User: The target is a putative bacterial ribonuclease, VapC. Where does my antibody Fv sit on it?

Target sequence: MKKIQIDTNGYAAFKRNNPIALEILRTAEYIGISVVVIGELLGGFKGGNKEKKNMEELNKFLDSPRVYILQIDEETAEFYAKIYWGLKKKGNPIPSNDMWVAASTMRHGISLFTFDEHFHLIDGLILKNTTF

Starting Fv: VH: EVQLQESGPSLVKPSQTLSLTCSVTGDSGSLDGLSWIRKFPGNKLEYMGYINILGRSYYHPSLKSRISITRDTSKNQYYLQLNSVTTEDTATYYCASKHLDVWGAGTTVTVSS VL: DIVLTQSPATLSVTPGDSVSLSCRASQSVGKYLHWYQQKSHESPRLLIKYASDLESGIPSRFSGSGSGTDFTLSINSVETEDFGMYFCQQSYELPFTFGGGTKLEIK

This is the structural model for those sequences.
């Protein structure tokens, strides 16, 4: 079964009708979205002038039977700590929210769909192929 | 672990409003939304609707005119209201997670004069 | 609404028998078909998700198969704790719908 998580830029690409994002989301049988990603989206909506429309679209996305909201638990924190120290030893810090998204992806044993190159630095993270 | 428990009256008169509460205990932060389901006499199950983590509700079209699903996040409680009940609303009522993988114990409600 | 038709309505067996329960959808639901067990005085318990994926903690004697419109729940060597009601449920679209159930009872 094709199981993915999306990050904030993956959701944004989907809303812009990016053909790669449309195809990946069309074929995925399980679409995870972390509470961290939801927080970033809500924060971004409050900073713009289309909050009502953006909230309606997000609620419709969350209502899909294929969409799963990924919570943060103690096991997620264990993955976060491993990622944090692995990146620190390499001298390759990335934003904290990206580490939480990677941790939640690994915690749930799925792959991550993202266009953000930072995630390639994380050992053990499985990335959804976005190239052919 | 998350645990769900329904509460409310076991007997409601026709034309009244049925009001039920689902209390969430344990790992409440793992709940991604809450659904209400009922089982009629004769073992027919009906999905009534749900409320997502952002507080927006979906309702079964056949109930939309008389159902309300709400929540109080400060109490970890979810609420079902069903207006203008008839004897056809006699059922066991369950709350469950959004994807129906965790269920409460159920509460039986009889609508009778 | 997507109608799910379960057959047979009742299945009488002896412990140790192997059985198959059928669920047929009125339109394709892909793999978005799930199986539940409900024993007397209990709430429904998820057994199989996405047609064939065994839920954590469910004995391996339970298995599911099918896609589209025709689905089967199989129980290899029924045990005494398996008697009760079995429901299929689709999650292809809202509202979710359930089959009418199959009662598995002791012969």
């Amino acid at each position: 079964m094709k199981k993915i998580q999306i990050d904030t830029n993956g959701y944004a690409a989907f809303k812009r009708n990016n053909p790669i994002a449309l195809e990946i989301l069309r074929t995925a049988e399980y679409i995870g979205i972390s509470v961290v990603v939801i927080g970033e989206l809500l924060g971004g909506f409050k900073g713009g002038n289309k909050e009502k429309k953006n909230m309606e679209e997000l609620n419709k996305f969350l209502d899909s039977p294929r969409v799963y909201i990924l919570q943060i638990d103690e096991e997620t924190a264990e993955f976060y700590a491993k990622i944090y120290w692995g990146l620190k030893k390499k001298g390759n810090p990335i934003p904290s929210n990206d580490m939480w998204v990677a941790a939640s992806t690994m915690r749930h044993g799925i792959s991550l769909f993202t266009f953000d190159e930072h995630f390639h630095l994380i050992d053990g993270l499985i990335l959804k192929n976005t190239t052919f | 672990e998350v645990q769900l428990q329904e509460s409310g009256p076991s007997l409601v008169k026709p034309s009244q409003t049925l009001s039920l509460t689902c209390s969430v205990t344990g790992d409440s932060g793992s709940l991604d939304g809450l659904s209400w389901i009922r089982k009629f006499p004769g073992n027919k199950l009906e999905y009534m609707g749900y409320i997502n983590i952002l507080g927006r509700s979906y309702y079964h079209p056949s109930l939309k005119s008389r159902i309300s699903i709400t929540r109080d996040t400060s109490k970890n409680q979810y609420y079902l209201q069903l207006n203008s009940v008839t004897t056809e609303d006699t059922a066991t009522y369950y709350c469950a997670s959004k994807h129906l993988d965790v269920w409460g114990a159920g509460t039986t409600v009889t609508v009778s004069s | 609404d997507i109608v799910l038709t379960q057959s047979p309505a009742t299945l009488s067996v002896t412990p140790g028998d192997s059985v198959s329960l059928s669920c047929r959808a009125s339109q394709s639901v892909g793999k978005y078909l799930h199986w539940y067990q409900q024993k007397s005085h209990e709430s429904p318990r998820l057994l199989i998700k996405y047609a064939s994926d065994l839920e954590s903690g469910i004995p391996s004697r339970f298995s599911g198969s099918g896609s589209g419109t025709d689905f089967t729940l199989s129980i290899n060597s029924v045990e005494t704790e398996d008697f009760g009601m079995y429901f299929c449920q689709q999650s292809y679209e809202l509202p979710f719908t359930f089959g009418g159930g199959t009662k598995l009872e002791i012969k």

Reply: The site spans a helical stretch including Leu58, Asn59, Leu62 and Asp63, a loop through Pro65, and a strand from Val67 to Ile69. All structures and effects described here are model-based predictions, untested by experiment. Binder residues carry H: or L: for the heavy or light chain, and target residues have no prefix. Numbering is sequential along each chain.

User: What does H:Leu54Trp do?

Reply: H:Leu54, in CDR-H2, rests against Leu58 and Leu62 on the target helix. With tryptophan, predicted binding is greatly reduced, so the starting design remains the reference, the best so far on which each candidate is built. No reliable binding pose emerges, probably because the indole is too bulky for this hydrophobic patch.

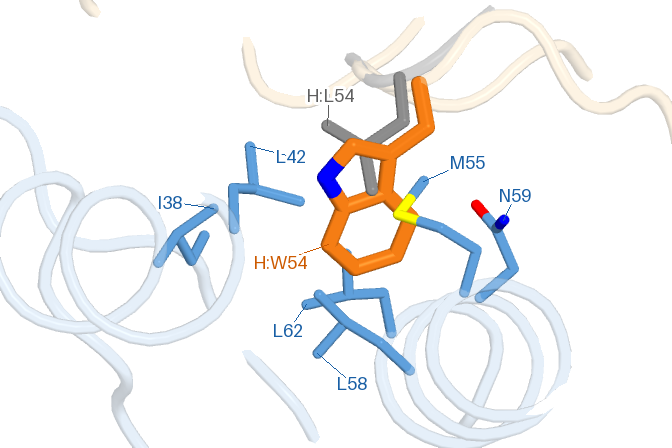
H:Leu54Trp is overlaid on the earlier pose near Leu42, Leu58 and Leu62, with the old side chain gray, the new one orange and target residues blue. Only one of the repeated predictions is pictured each time, with dashes for its possible hydrogen bonds; only those that persist from model to model count as bonds in the text.

User: What about H:Arg56Ser together with L:Phe96Trp?

Reply: H:Arg56 in CDR-H2 lies against Asn59, and L:Phe96 in CDR-L3 against Pro65. The modelled interaction gets much weaker, and the pair is dropped. The candidate has no dependable placement. A larger ring might crowd Pro65, but this pairing cannot separate the two swaps.

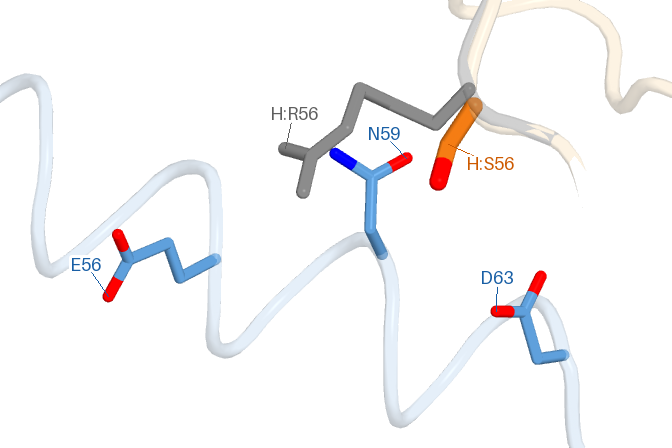
H:Arg56Ser is shown with Glu56, Asn59 and Asp63 of the target.

User: And H:Tyr58Arg?

Reply: H:Tyr58, in CDR-H2, has no lasting contact with the target. Predicted binding is improved, and this candidate becomes the reference. The arginine forms a salt bridge with Asp63, so the gain likely comes from bringing a positive charge to that carboxylate.

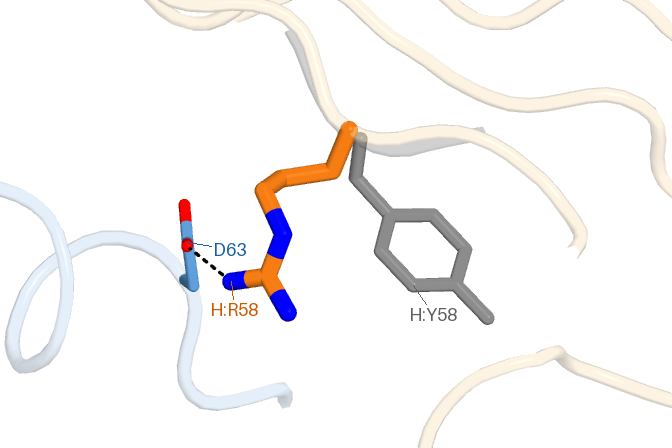
H:Tyr58Arg is shown with Asp63.

User: How does H:Asp32Glu fare?

Reply: H:Asp32, in CDR-H1, touches Ile69. The swap is expected to enhance affinity and is carried forward. Glutamate contacts both Tyr68 and Ile69 and hydrogen-bonds to the Ile69 backbone. Its extra methylene plausibly lets the same charged group reach the strand, outweighing the loss of a hydrogen bond from H:His99 to the Pro65 backbone.

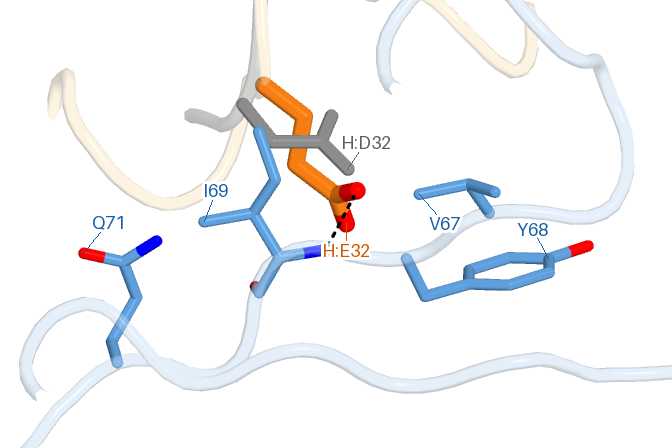
H:Asp32Glu appears beside Val67, Tyr68, Ile69 and Gln71.

User: What happens with H:Tyr50Asn?

Reply: H:Tyr50, in CDR-H2, leans on Asp63. The modelled interaction gets weaker, so the reference stands. Asparagine makes no consistent target contact. A small polar side chain may be a poor replacement for the ring's nonpolar bulk.

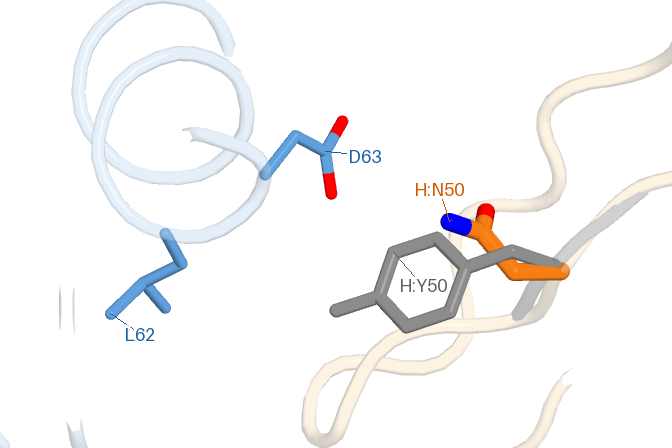
H:Tyr50Asn is shown with Leu62 and Asp63.

User: What about H:His99Leu?

Reply: H:His99, in CDR-H3, hydrogen-bonds to the Val67 backbone and sits against Tyr68. Predicted binding is sharply reduced, and histidine stays. The complex has no well-defined arrangement, perhaps because a leucine side chain cannot supply that hydrogen bond.

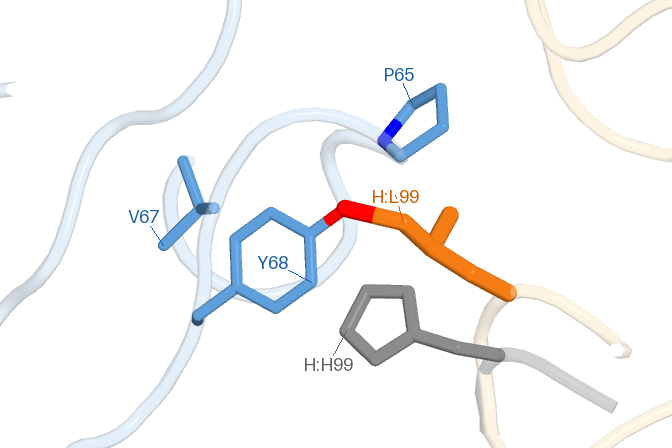
H:His99Leu is shown with Pro65, Val67 and Tyr68.

User: And H:His99Tyr?

Reply: This replaces the same histidine, with its contacts to Val67 and Tyr68. The swap is expected to reduce affinity greatly and is not kept. Again no reliable pose emerges. Tyrosine is aromatic and can hydrogen-bond, but its hydroxyl lies farther out, suggesting that size and geometry matter too.

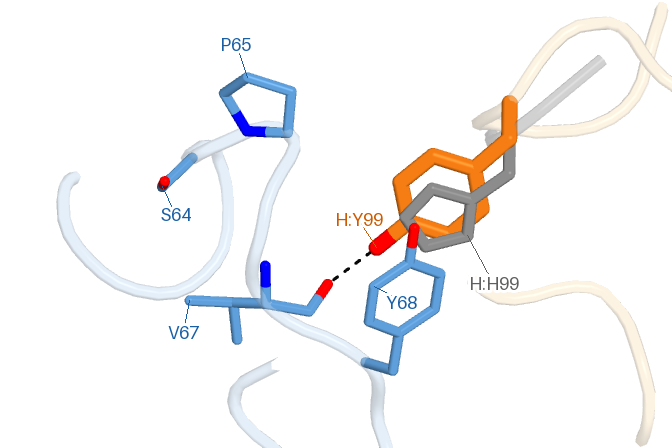
H:His99Tyr appears beside Ser64, Pro65, Val67 and Tyr68.

User: What does L:Ser91Ala do?

Reply: L:Ser91, in CDR-L3, only grazes Pro65. The modelled interaction gets stronger, and alanine joins the reference. It touches Pro65 just as lightly, so the contacts do not explain the gain.

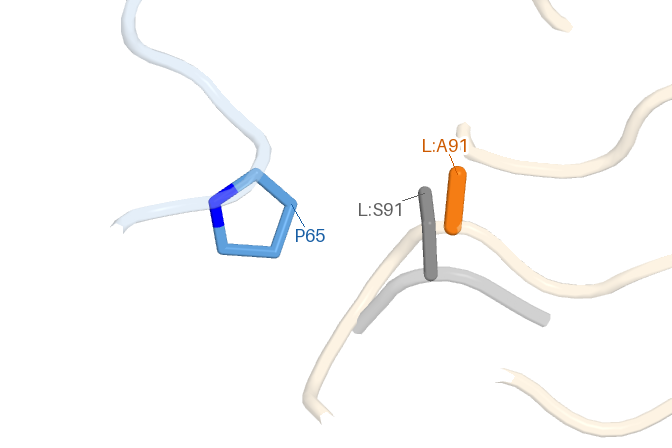
L:Ser91Ala is shown with Pro65.

User: How about H:Arg56Leu?

Reply: H:Arg56 lies against Asn59 in the reference. With leucine, predicted binding is reduced, and the swap is discarded. Leucine still meets Asn59, and H:His99 gains contact with Pro65, so no lost contact accounts for the result. A purely hydrophobic side chain may be ill suited beside the polar amide.

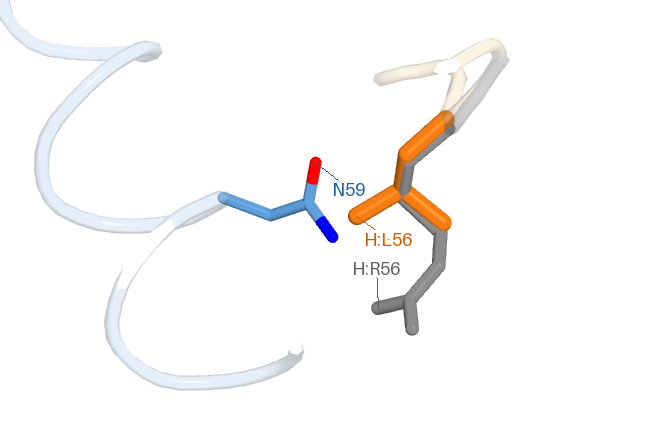
H:Arg56Leu is shown with Asn59.

User: And H:Arg56Ser by itself?

Reply: It replaces the same arginine next to Asn59. Predicted binding is essentially unchanged, so the reference keeps arginine. Serine also touches Asn59, suggesting that length and charge are dispensable here. This points to L:Phe96Trp as the likelier problem in the earlier pair, though the background has since changed.

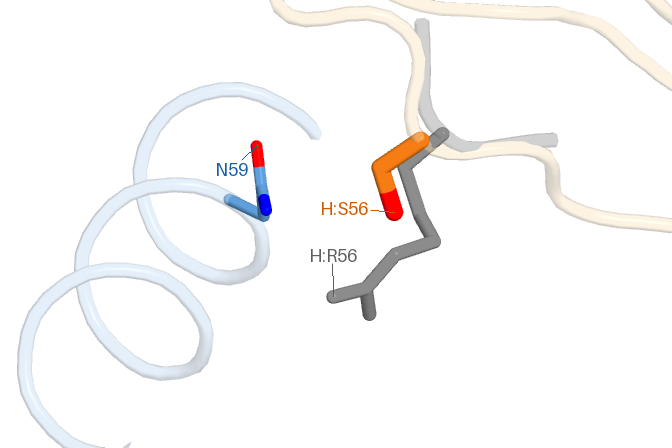
H:Arg56Ser is shown with Asn59.

User: What happens with H:Lys98Tyr plus L:Leu94Met?

Reply: H:Lys98, in CDR-H3, hydrogen-bonds to the backbone of Leu62, Ser64 and Val67, while L:Leu94, in CDR-L3, brushes Asp63 and Pro65. The modelled interaction gets far weaker, and neither swap is kept. The candidate has no dependable placement. Tyrosine probably cannot gather backbone carbonyls as lysine's ammonium group can, but the methionine may also contribute.

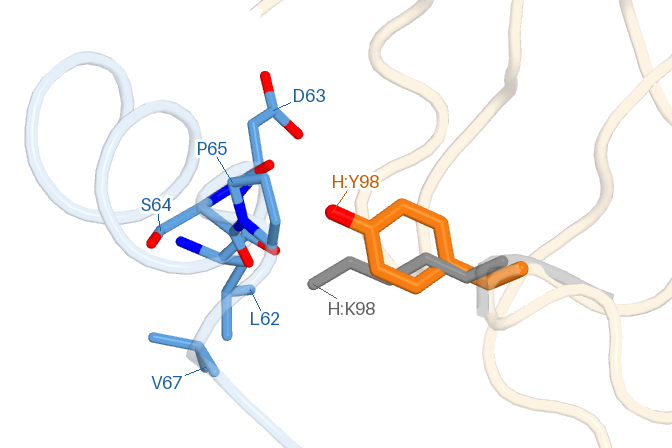
H:Lys98Tyr is overlaid on the earlier pose near Leu62, Asp63, Ser64, Pro65 and Val67.

User: What about H:His99Met?

Reply: H:His99 still bonds to the Val67 backbone and contacts Tyr68. Methionine is expected to reduce affinity substantially, so the reference stands. No clear binding mode emerges. Like leucine and tyrosine, this flexible side chain apparently cannot stand in for a compact, hydrogen-bonding ring.

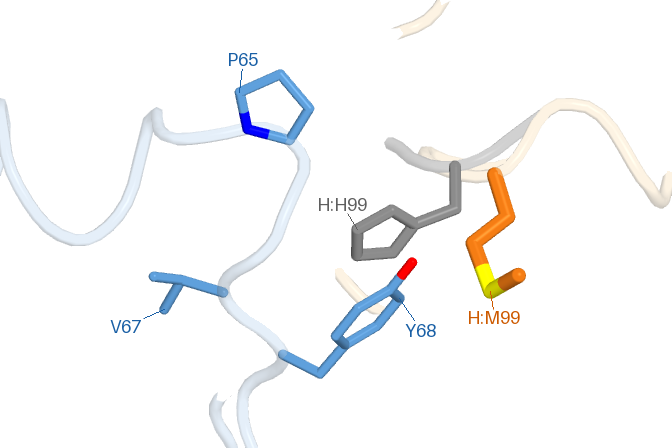
H:His99Met is shown with Pro65, Val67 and Tyr68.

User: How does H:Tyr50Ile with L:Lys31Ile fare?

Reply: In the current reference, H:Tyr50 touches and hydrogen-bonds to Asp63, while L:Lys31, in CDR-L1, hardly reaches Glu29. Predicted binding is improved, and both swaps are carried forward. H:Ile50 has no persistent target contact, L:Ile31 only skims Glu29, and H:Leu54 gains contact with Leu42. Unlike asparagine, H:Ile50 may preserve useful nonpolar bulk while letting CDR-H2 settle differently, but neither swap can be credited alone.

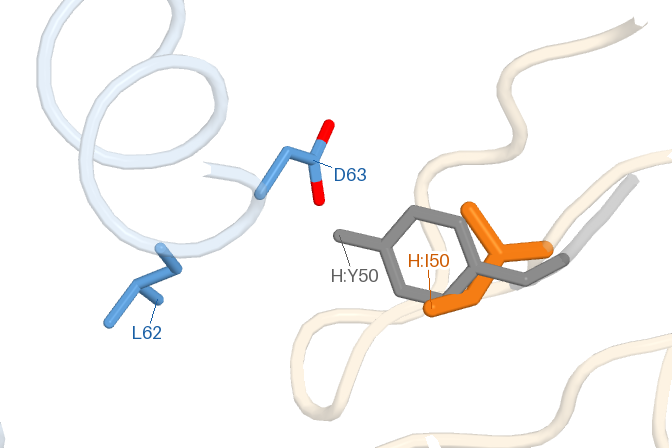
H:Tyr50Ile is shown with Leu62 and Asp63.

User: What does H:Arg56Ser do in this background?

Reply: H:Arg56 again starts against Asn59. This time the modelled interaction gets stronger, and the candidate becomes the reference. Serine keeps the Asn59 contact, while H:Arg58 now presses against Asp63 and L:Ile31 against Met1. The smaller residue may allow a closer fit in the altered interface. Since it was neutral before, its benefit seems to depend on the other swaps.

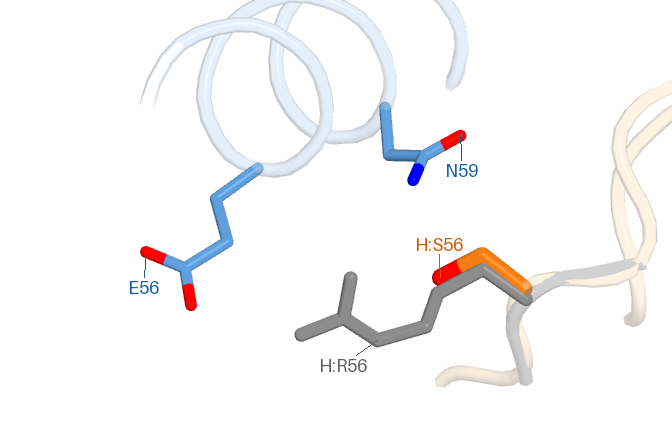
H:Arg56Ser appears beside the target's Glu56 and Asn59.

User: Which design is best overall?

Reply: It is this reference, carrying H:Asp32Glu, H:Tyr50Ile, H:Arg56Ser, H:Tyr58Arg, L:Lys31Ile and L:Ser91Ala. Predicted binding is greatly improved over the start, and the interface is modelled with confidence.

Its sequence: VH: EVQLQESGPSLVKPSQTLSLTCSVTGDSGSLEGLSWIRKFPGNKLEYMGIINILGSSRYHPSLKSRISITRDTSKNQYYLQLNSVTTEDTATYYCASKHLDVWGAGTTVTVSS VL: DIVLTQSPATLSVTPGDSVSLSCRASQSVGIYLHWYQQKSHESPRLLIKYASDLESGIPSRFSGSGSGTDFTLSINSVETEDFGMYFCQQAYELPFTFGGGTKLEIK

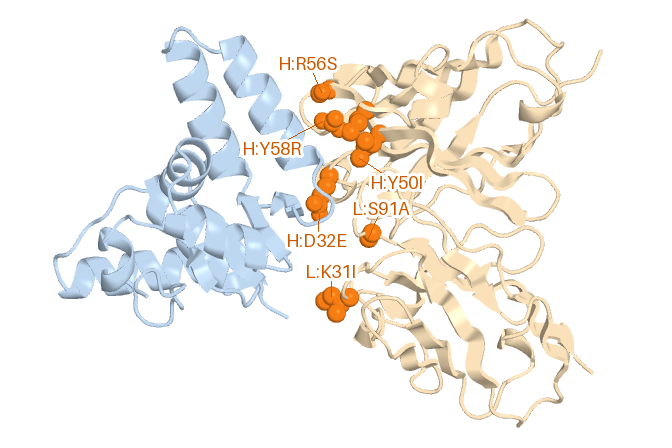
The whole final complex shows the target in pale blue and the binder in pale orange, with side chains that differ from the start as orange spheres.

User: What does this target want from a binder?

Reply: The predictions favor polar side chains that reach its exposed backbone: H:Lys98 at Leu62, Ser64 and Val67, H:His99 at Val67, and H:Glu32 at Ile69. They also favor a positive charge, H:Arg58, beside Asp63, and a medium-sized aliphatic residue, H:Leu54, against Leu42, Leu58 and Leu62. Light-chain aromatics complete the modelled interface, with L:Phe96 on Pro65, L:Tyr32 at Glu29 and Arg66, and L:Tyr50 at Met1 and Tyr68.

Around that core, they favor a small L:Ala91, H:Ile50 and L:Ile31 as a pair, and a small polar H:Ser56 once that pair is present. They argue against tryptophan at H:54, asparagine at H:50, leucine at H:56, and leucine, tyrosine or methionine at H:99. H:Lys98Tyr and L:Phe96Trp also look risky, although each appears only alongside another swap.